Shaping a minibinder for an ArsR family regulator

Our target is an ArsR family transcriptional regulator from Agreia sp. VKM Ac-1783, with this sequence: MNDEIDRIFHALADATRRDIVRRAITDGHSVTSLAEHYDMSFAAVQKHVQVLERALLVTKERRGREQLVRGRVDTIGRAATLLQAYEQIWAQRALHIDEILAEDTPKEQS

We start from a helical minibinder of 88 residues: SAEAKRLGKMSDEDFASYLLDNVPEVFGDDSSEEDIADNILNAVLYAMPGSSPKVIQARLDRLEKGAKKKKAKPKIIAAFKIAKEFAQ

Predicted starting complex, target first:
Amino acid sequence: MNDEIDRIFHALADATRRDIVRRAITDGHSVTSLAEHYDMSFAAVQKHVQVLERALLVTKERRGREQLVRGRVDTIGRAATLLQAYEQIWAQRALHIDEILAEDTPKEQS
Amino acid sequence: SAEAKRLGKMSDEDFASYLLDNVPEVFGDDSSEEDIADNILNAVLYAMPGSSPKVIQARLDRLEKGAKKKKAKPKIIAAFKIAKEFAQ
């Protein structure tokens, strides 16, 4: 479980890989089509796609002899859930501070 | 693109060497034969835009023979055979 999360965030720590994911969620793209958007070697684009696939951020589907790369929304949701959990910790700490301050200066006690 | 043209102009021997040199940089030890085949076919299609399935399969056959002469691992050789099937 932790290894999968590490792979997701590692894969997303690169601007090119984030752009590939964005395009692959919108529509399926061949590796050749993806390579045309970036100023890097074809091998480098293939490596980026492989990093994303190993993180389960994309899948590869064969359409004839071409391979289409598509985004996996469930994997992105797992990363979002972790970040939301961190947000909840801060929200709970803010509420606790407000409760302390309300006890020291109660406004609606009768 | 200029890279696609350079790759497309390579001899079978040079392109086989190119593919073998780039396999370790793209694939991990746990890559399946099918993953390797996909990457080989993607590179050949990139180098040979608009080519018919028969032309692509013939190129892959010659590339496999070149890889065998260079004593590529059995997994890589199997991947060339799978890539020929995918190219249909």

The site on the target includes helical residues such as Phe42, Ala43, Gln46 and Gln50, alongside a polar strand-and-loop stretch from Lys60 to Gln67. Every structure and every effect on binding here is computed rather than measured. Each candidate is made from, and compared with, the best design so far, which I call the working design.

We begin with Asn42Leu and Ser51Gln. The binder's Asn42 touches target Val31 and Phe42 and hydrogen-bonds to Gln46, while Ser51 bonds through its backbone to target Arg65. The pair probably impairs binding severely, and we drop it. No reliable bound arrangement emerges. Losing the polar group at position 42 may matter, but neither mutation is tested alone.

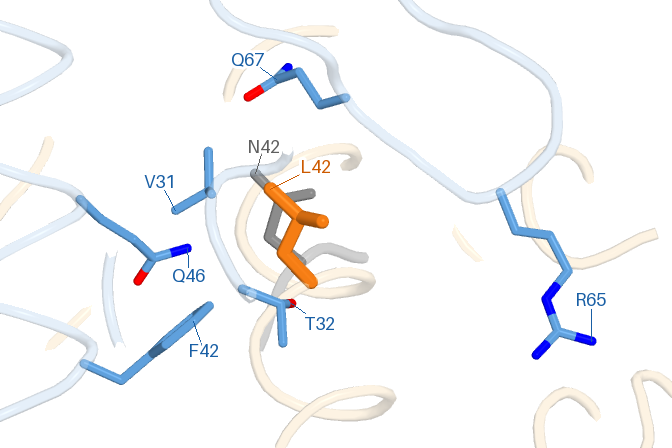
Asn42Leu near target Val31, Phe42 and Gln46, with the old side chain gray, the new one orange and target residues blue. These views use one predicted model apiece and draw its polar contacts as dashes; the text goes by what most predictions agree on, which may be fewer bonds.

Next come Glu3Asp and Ala43Arg. Both original residues touch target Phe42, and Glu3 also bonds to its backbone and touches Ser41. Given these mutations, the model would expect greatly diminished binding. The binder's placement becomes uncertain; aspartate may fall short of that backbone, or arginine may crowd the ring.

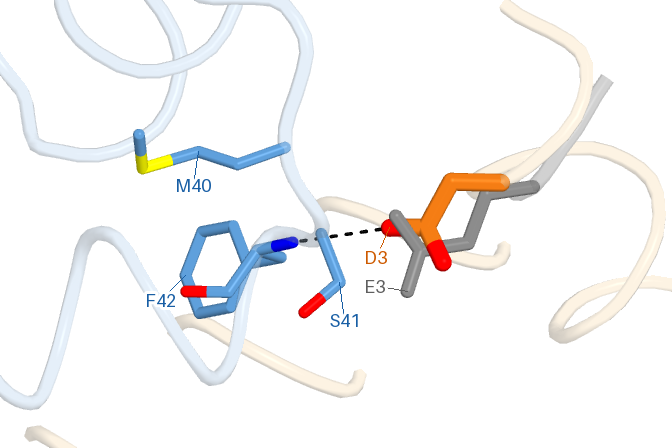
Glu3Asp beside target Met40, Ser41 and Phe42.

Now take Glu3Thr, Ser31Gly, Asp35Ser and Asn39Ala. Glu3, Ser31 and Asn39 hydrogen-bond to target Phe42, Gln50 and Gln46 respectively, while Asp35 sits near target Glu53. The set renders the binder far less potent in prediction, with no dependable placement. Any relief of charge repulsion is perhaps outweighed by trimming so many polar side chains.

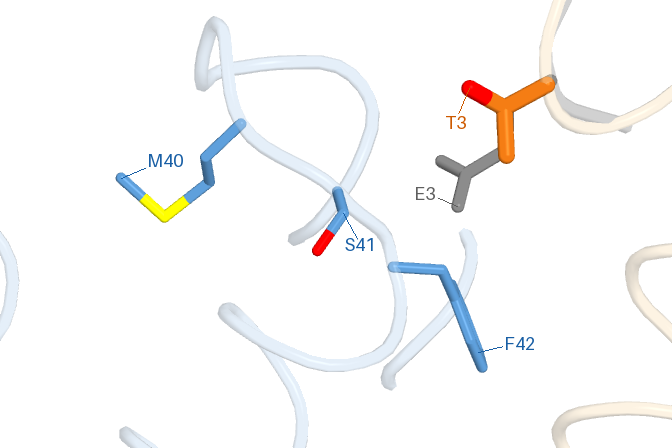
Glu3Thr, overlaid on the earlier pose, near target Ser41 and Phe42.

Ser31Asn alone changes the loop residue bonded to target Gln50. It probably makes little difference to binding, so serine stays. Asparagine keeps that bond and also reaches target Arg54, but bonds at the surface may merely replace bonds to water.

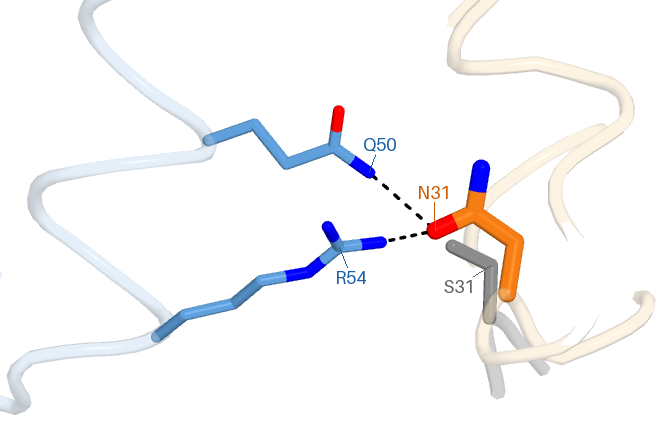
Ser31Asn with target Gln50 and Arg54.

Next door, Asp30Tyr replaces the salt-bridge partner of target Arg54. The model would expect essentially unaltered binding, and we keep aspartate. Tyrosine lies against Arg54 and hydrogen-bonds to target Arg7, apparently an even trade.

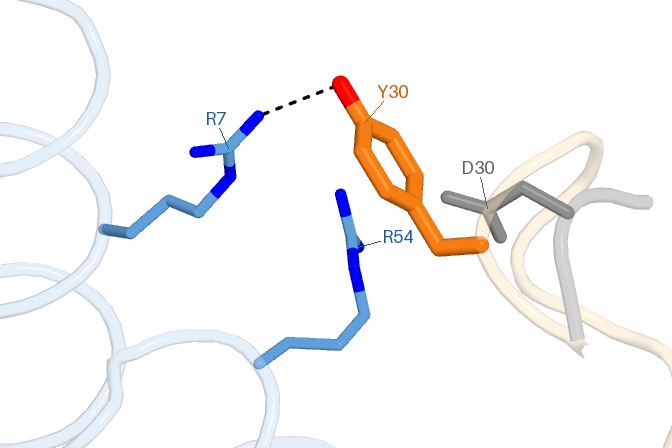
Asp30Tyr with target Arg7 and Arg54.

Consider Asn39Glu with Phe86Leu. In helix 3, Asn39 touches target Gln46 and bonds to it through the backbone; in helix 5, Phe86 rests against target Arg62. The pair renders the binder more potent in prediction and becomes the working design. Glu39 adds a side-chain bond to Gln46 and a salt bridge to target Lys60, while Leu86 still meets Arg62. Elsewhere, binder Asn42 switches its bond to target Gln67, and binder Ser1 and Tyr18 bond to target Glu36 and Ala43. The new charge pair is a plausible cause, though we cannot separate the mutations.

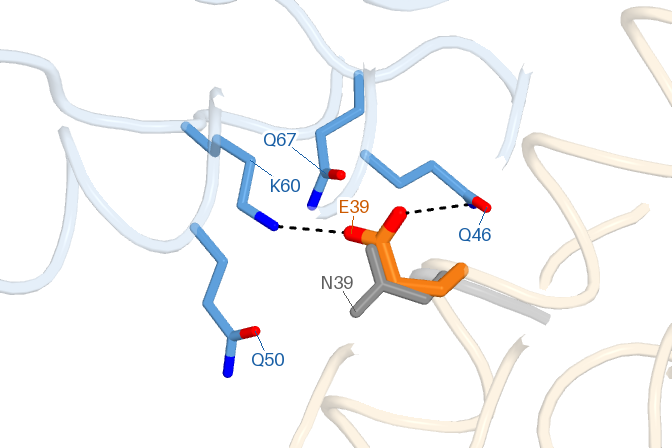
Asn39Glu among target Gln46, Gln50, Lys60 and Gln67.

On that background come Val26Phe and Pro53Ile. Val26, in helix 2, touches target Ala43, Gln46 and Lys47, and Pro53 touches target Arg65. Together they probably impair binding. Phenylalanine finds no new partners and isoleucine only grazes Arg65, so we may be losing fit while adding useless bulk.

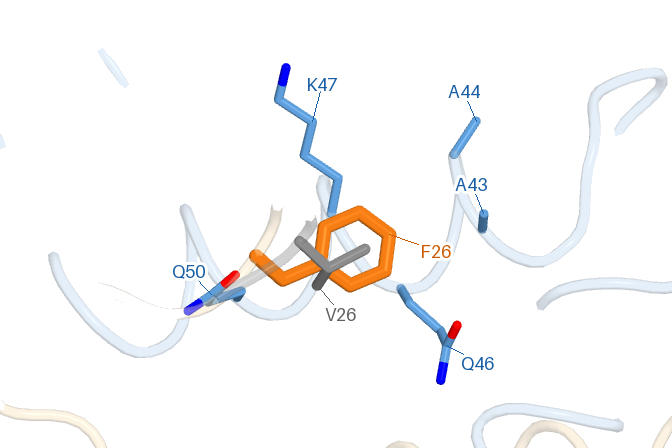
Val26Phe against target Ala43, Gln46 and Lys47.

Another candidate combines Glu3Gln, Tyr46Ile, Pro53Ala and Leu86Ala. Tyr46 spans target Thr32, Ala35, Glu36 and Phe42; the others meet target Phe42, Arg65 and Arg62 respectively. Here the model would expect sharply diminished binding, and it offers no trustworthy complex. Shrinking several packing residues may simply remove too much surface.

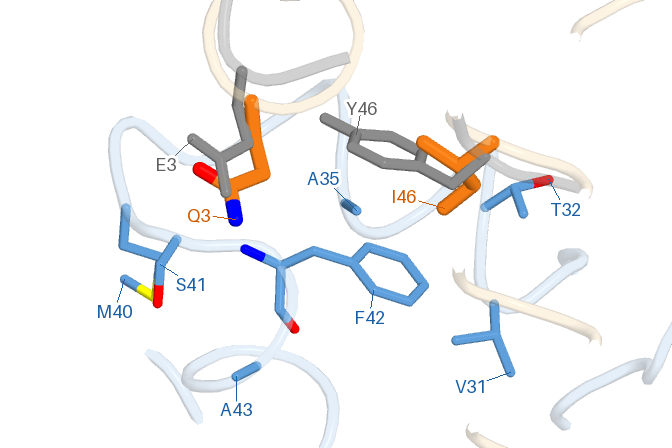
Tyr46Ile and Glu3Gln, overlaid on the earlier pose, near target Thr32, Ser41 and Phe42.

What about Glu3Asn, Tyr18Leu, Asn42Tyr and Leu86Ile? The first three originals hydrogen-bond to target Phe42, Ala43 and Gln67, and Leu86 touches target Arg62. These mutations leave the binder much less potent in the model, without a clear docking position. Lost hydrogen bonds or crowding by tyrosine could be responsible.

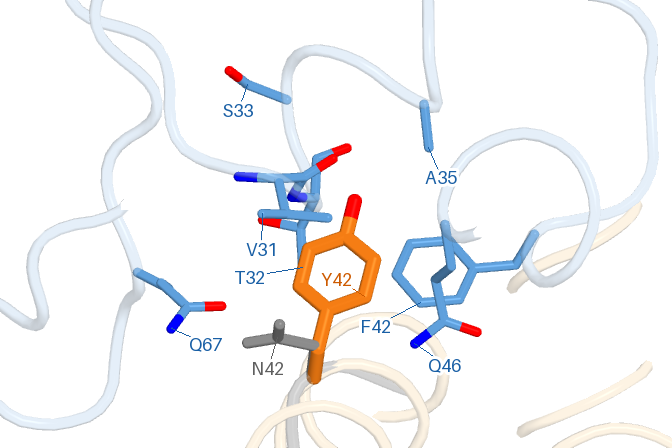
Asn42Tyr, overlaid on the earlier pose, near target Val31, Phe42 and Gln67.

Leu45Asp and Tyr46Met alter helix 3 where it lies against target Arg65 and the Phe42 patch. They probably impair binding badly. With no reliable complex to inspect, I can only suggest that a charge and a flexible chain poorly replace leucine and an aromatic ring.

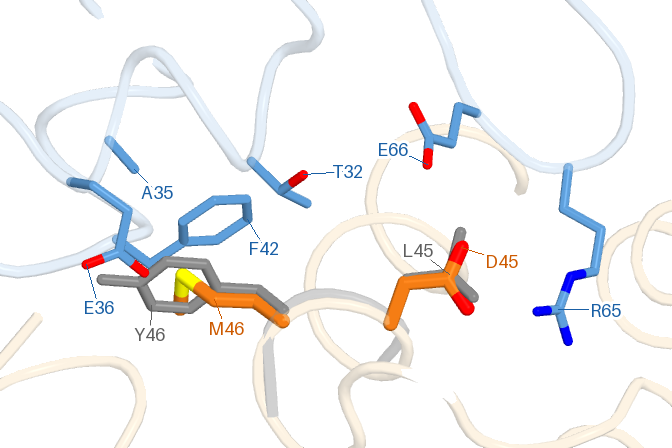
Tyr46Met and Leu45Asp, overlaid on the earlier pose, near target Phe42 and Arg65.

Tyr46Phe revisits that ring, together with Ile56Pro at a helix 4 residue that only brushes target Arg65. Given both, the model would expect much weaker binding. Phe46 retains only target Phe42, Pro56 makes no lasting contact, and binder Ser51 loses its bond to Arg65. The missing hydroxyl may matter, or proline may disrupt its helix.

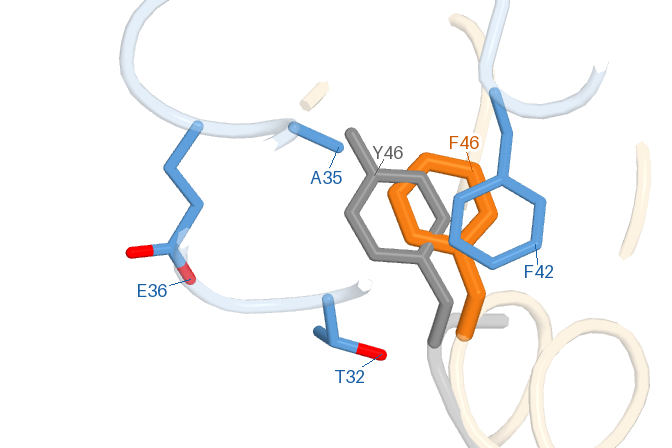
Tyr46Phe with target Thr32, Ala35, Glu36 and Phe42.

Now we have Asp38Thr and Gln88Phe. Asp38 forms a salt bridge with target Arg62 and bonds to Gln67, while the binder's terminal Gln88 grazes target Arg65. The pair renders the binder less potent in prediction. Threonine keeps Gln67 but cannot pair charges with Arg62, a likely cost, and phenylalanine gains nothing evident.

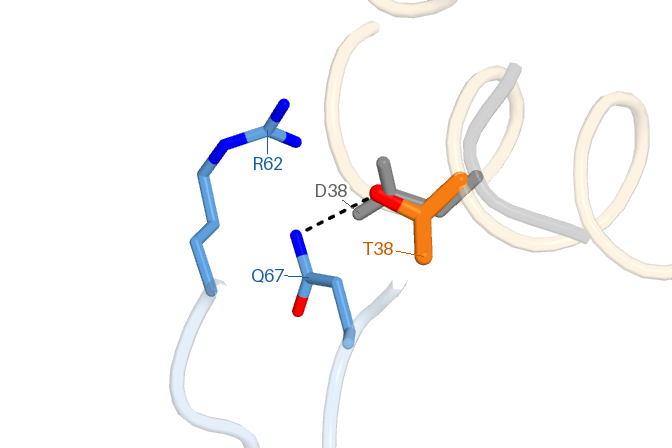
Asp38Thr beside target Arg62 and Gln67.

Leu7Val shortens a helix 1 residue that scarcely reaches target Phe42. It probably impairs binding greatly. Valine has no steady target contact, and binder Asp30 loses its bridge to target Arg54. Those changes hardly explain so large an effect; the binder's own packing may suffer.

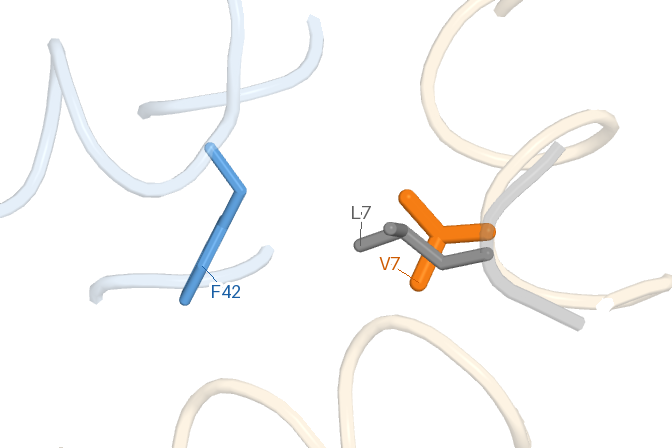
Leu7Val near target Phe42.

Phe27Leu changes a loop residue that touches target Gln50 and bonds to it through the backbone. The model would expect improved binding, and we carry this mutation forward. Leucine still touches Gln50 without that bond, binder Glu3 settles against target Phe42, and the Asp30 salt bridge disappears. Perhaps the smaller residue lets the binder seat better, though the contacts give no clear answer.

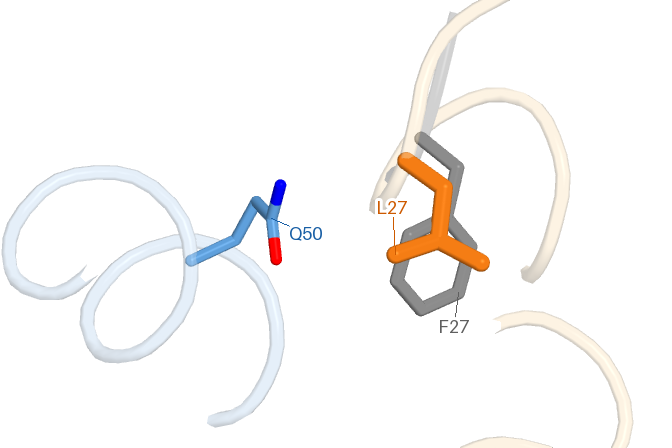
Phe27Leu beside target Gln50.

Then come Asn22Leu and Asn42Asp. Asn22, in helix 2, touches target Ala43; Asn42 touches target Val31 and Phe42 and bonds to Gln67. The pair lowers the binder's predicted potency, so the working design stands. Leu22 keeps Ala43 and Asp42 keeps Gln67, but the packing at binder position 42 is lost, as is the backbone bond from Glu39 to target Gln46. Those losses may account for the decline.

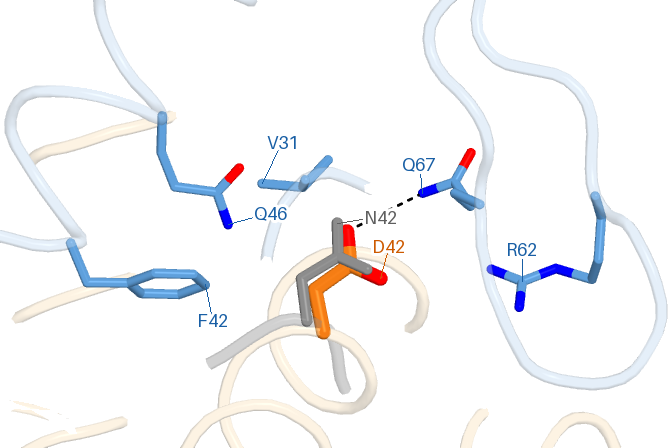
Asn42Asp among target Val31, Phe42 and Gln67.

Asn42His changes that same asparagine alone. It probably impairs binding severely. Histidine touches target Phe42 and Gln67 but loses Val31 and the hydrogen bond, suggesting that a ring fits this spot poorly.

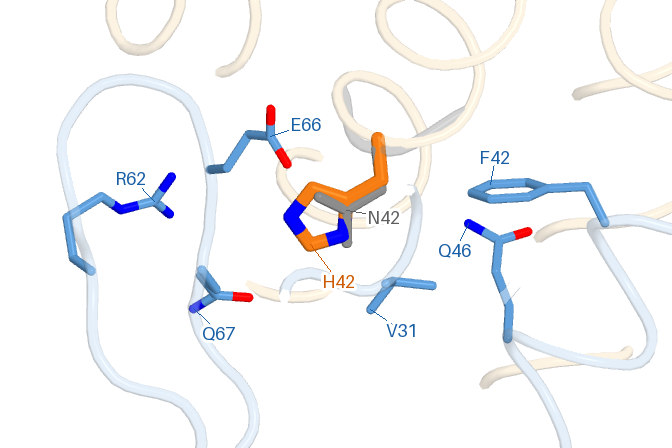
Asn42His among target Val31, Phe42 and Gln67.

Now Asn22Leu and Asn42Asp return, joined by Glu25Lys and Lys84Arg. The asparagines start with the contacts just described, Glu25 skims target Lys47, and Lys84 has no steady target partner. Given all four, the model would expect improved binding, and we adopt them. Leu22 now touches target Ala43 and Gln46, and Asp42 rests against target Phe42. The added mutations together reverse the earlier result, yet Lys25 still only skims Lys47 and Arg84 finds no partner, so their influence is presumably indirect.

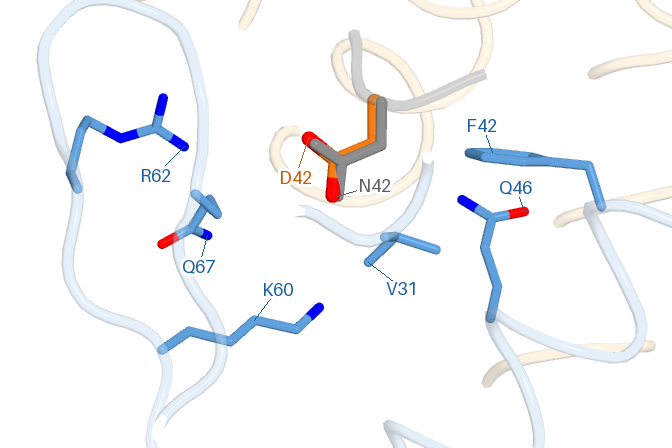
Asn42Asp with target Phe42, Gln46, Lys60 and Arg62.

That candidate is our best overall, carrying Asn22Leu, Glu25Lys, Phe27Leu, Asn39Glu, Asn42Asp, Lys84Arg and Phe86Leu. It has a confidently modelled interface and is predicted to bind far better than the start: SAEAKRLGKMSDEDFASYLLDLVPKVLGDDSSEEDIADEILDAVLYAMPGSSPKVIQARLDRLEKGAKKKKAKPKIIAAFKIARELAQ

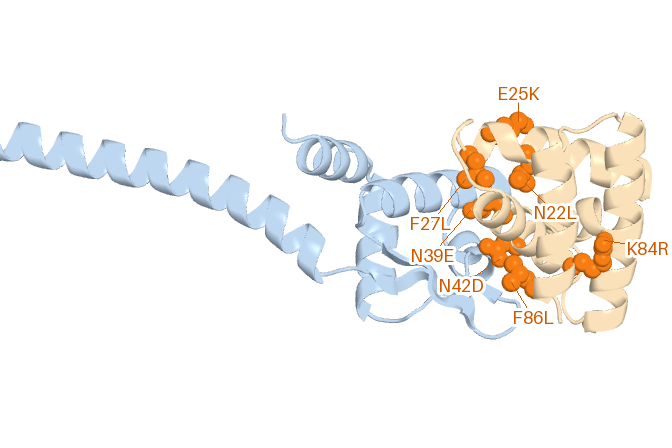
The final complex, with the target pale blue, the binder pale orange and side chains changed from the start as orange spheres.

So what does this target want? The predictions favor an interface carried by binder helix 3, with acidic Asp38 and Glu39 facing target Arg62 and Lys60, and Leu41 and Leu45 lying along target Arg65. Around target Phe42 they favor keeping the binder's Glu3 and Tyr46, with a compact polar residue at position 42: asparagine, or aspartate in the final combination. Aliphatic side chains at binder positions 22, 26 and 27 cover target Ala43, Gln46 and Gln50, while Leu86 meets target Arg62.

The predictions argue against histidine at binder position 42 and valine for Leu7. Less certainly, because those mutations came in groups, they disfavor other bulky residues at 42, replacing Glu3 or Tyr46, neutralizing Asp38, and proline at 56. Extra contacts from loop positions 30 and 31 bring no predicted gain.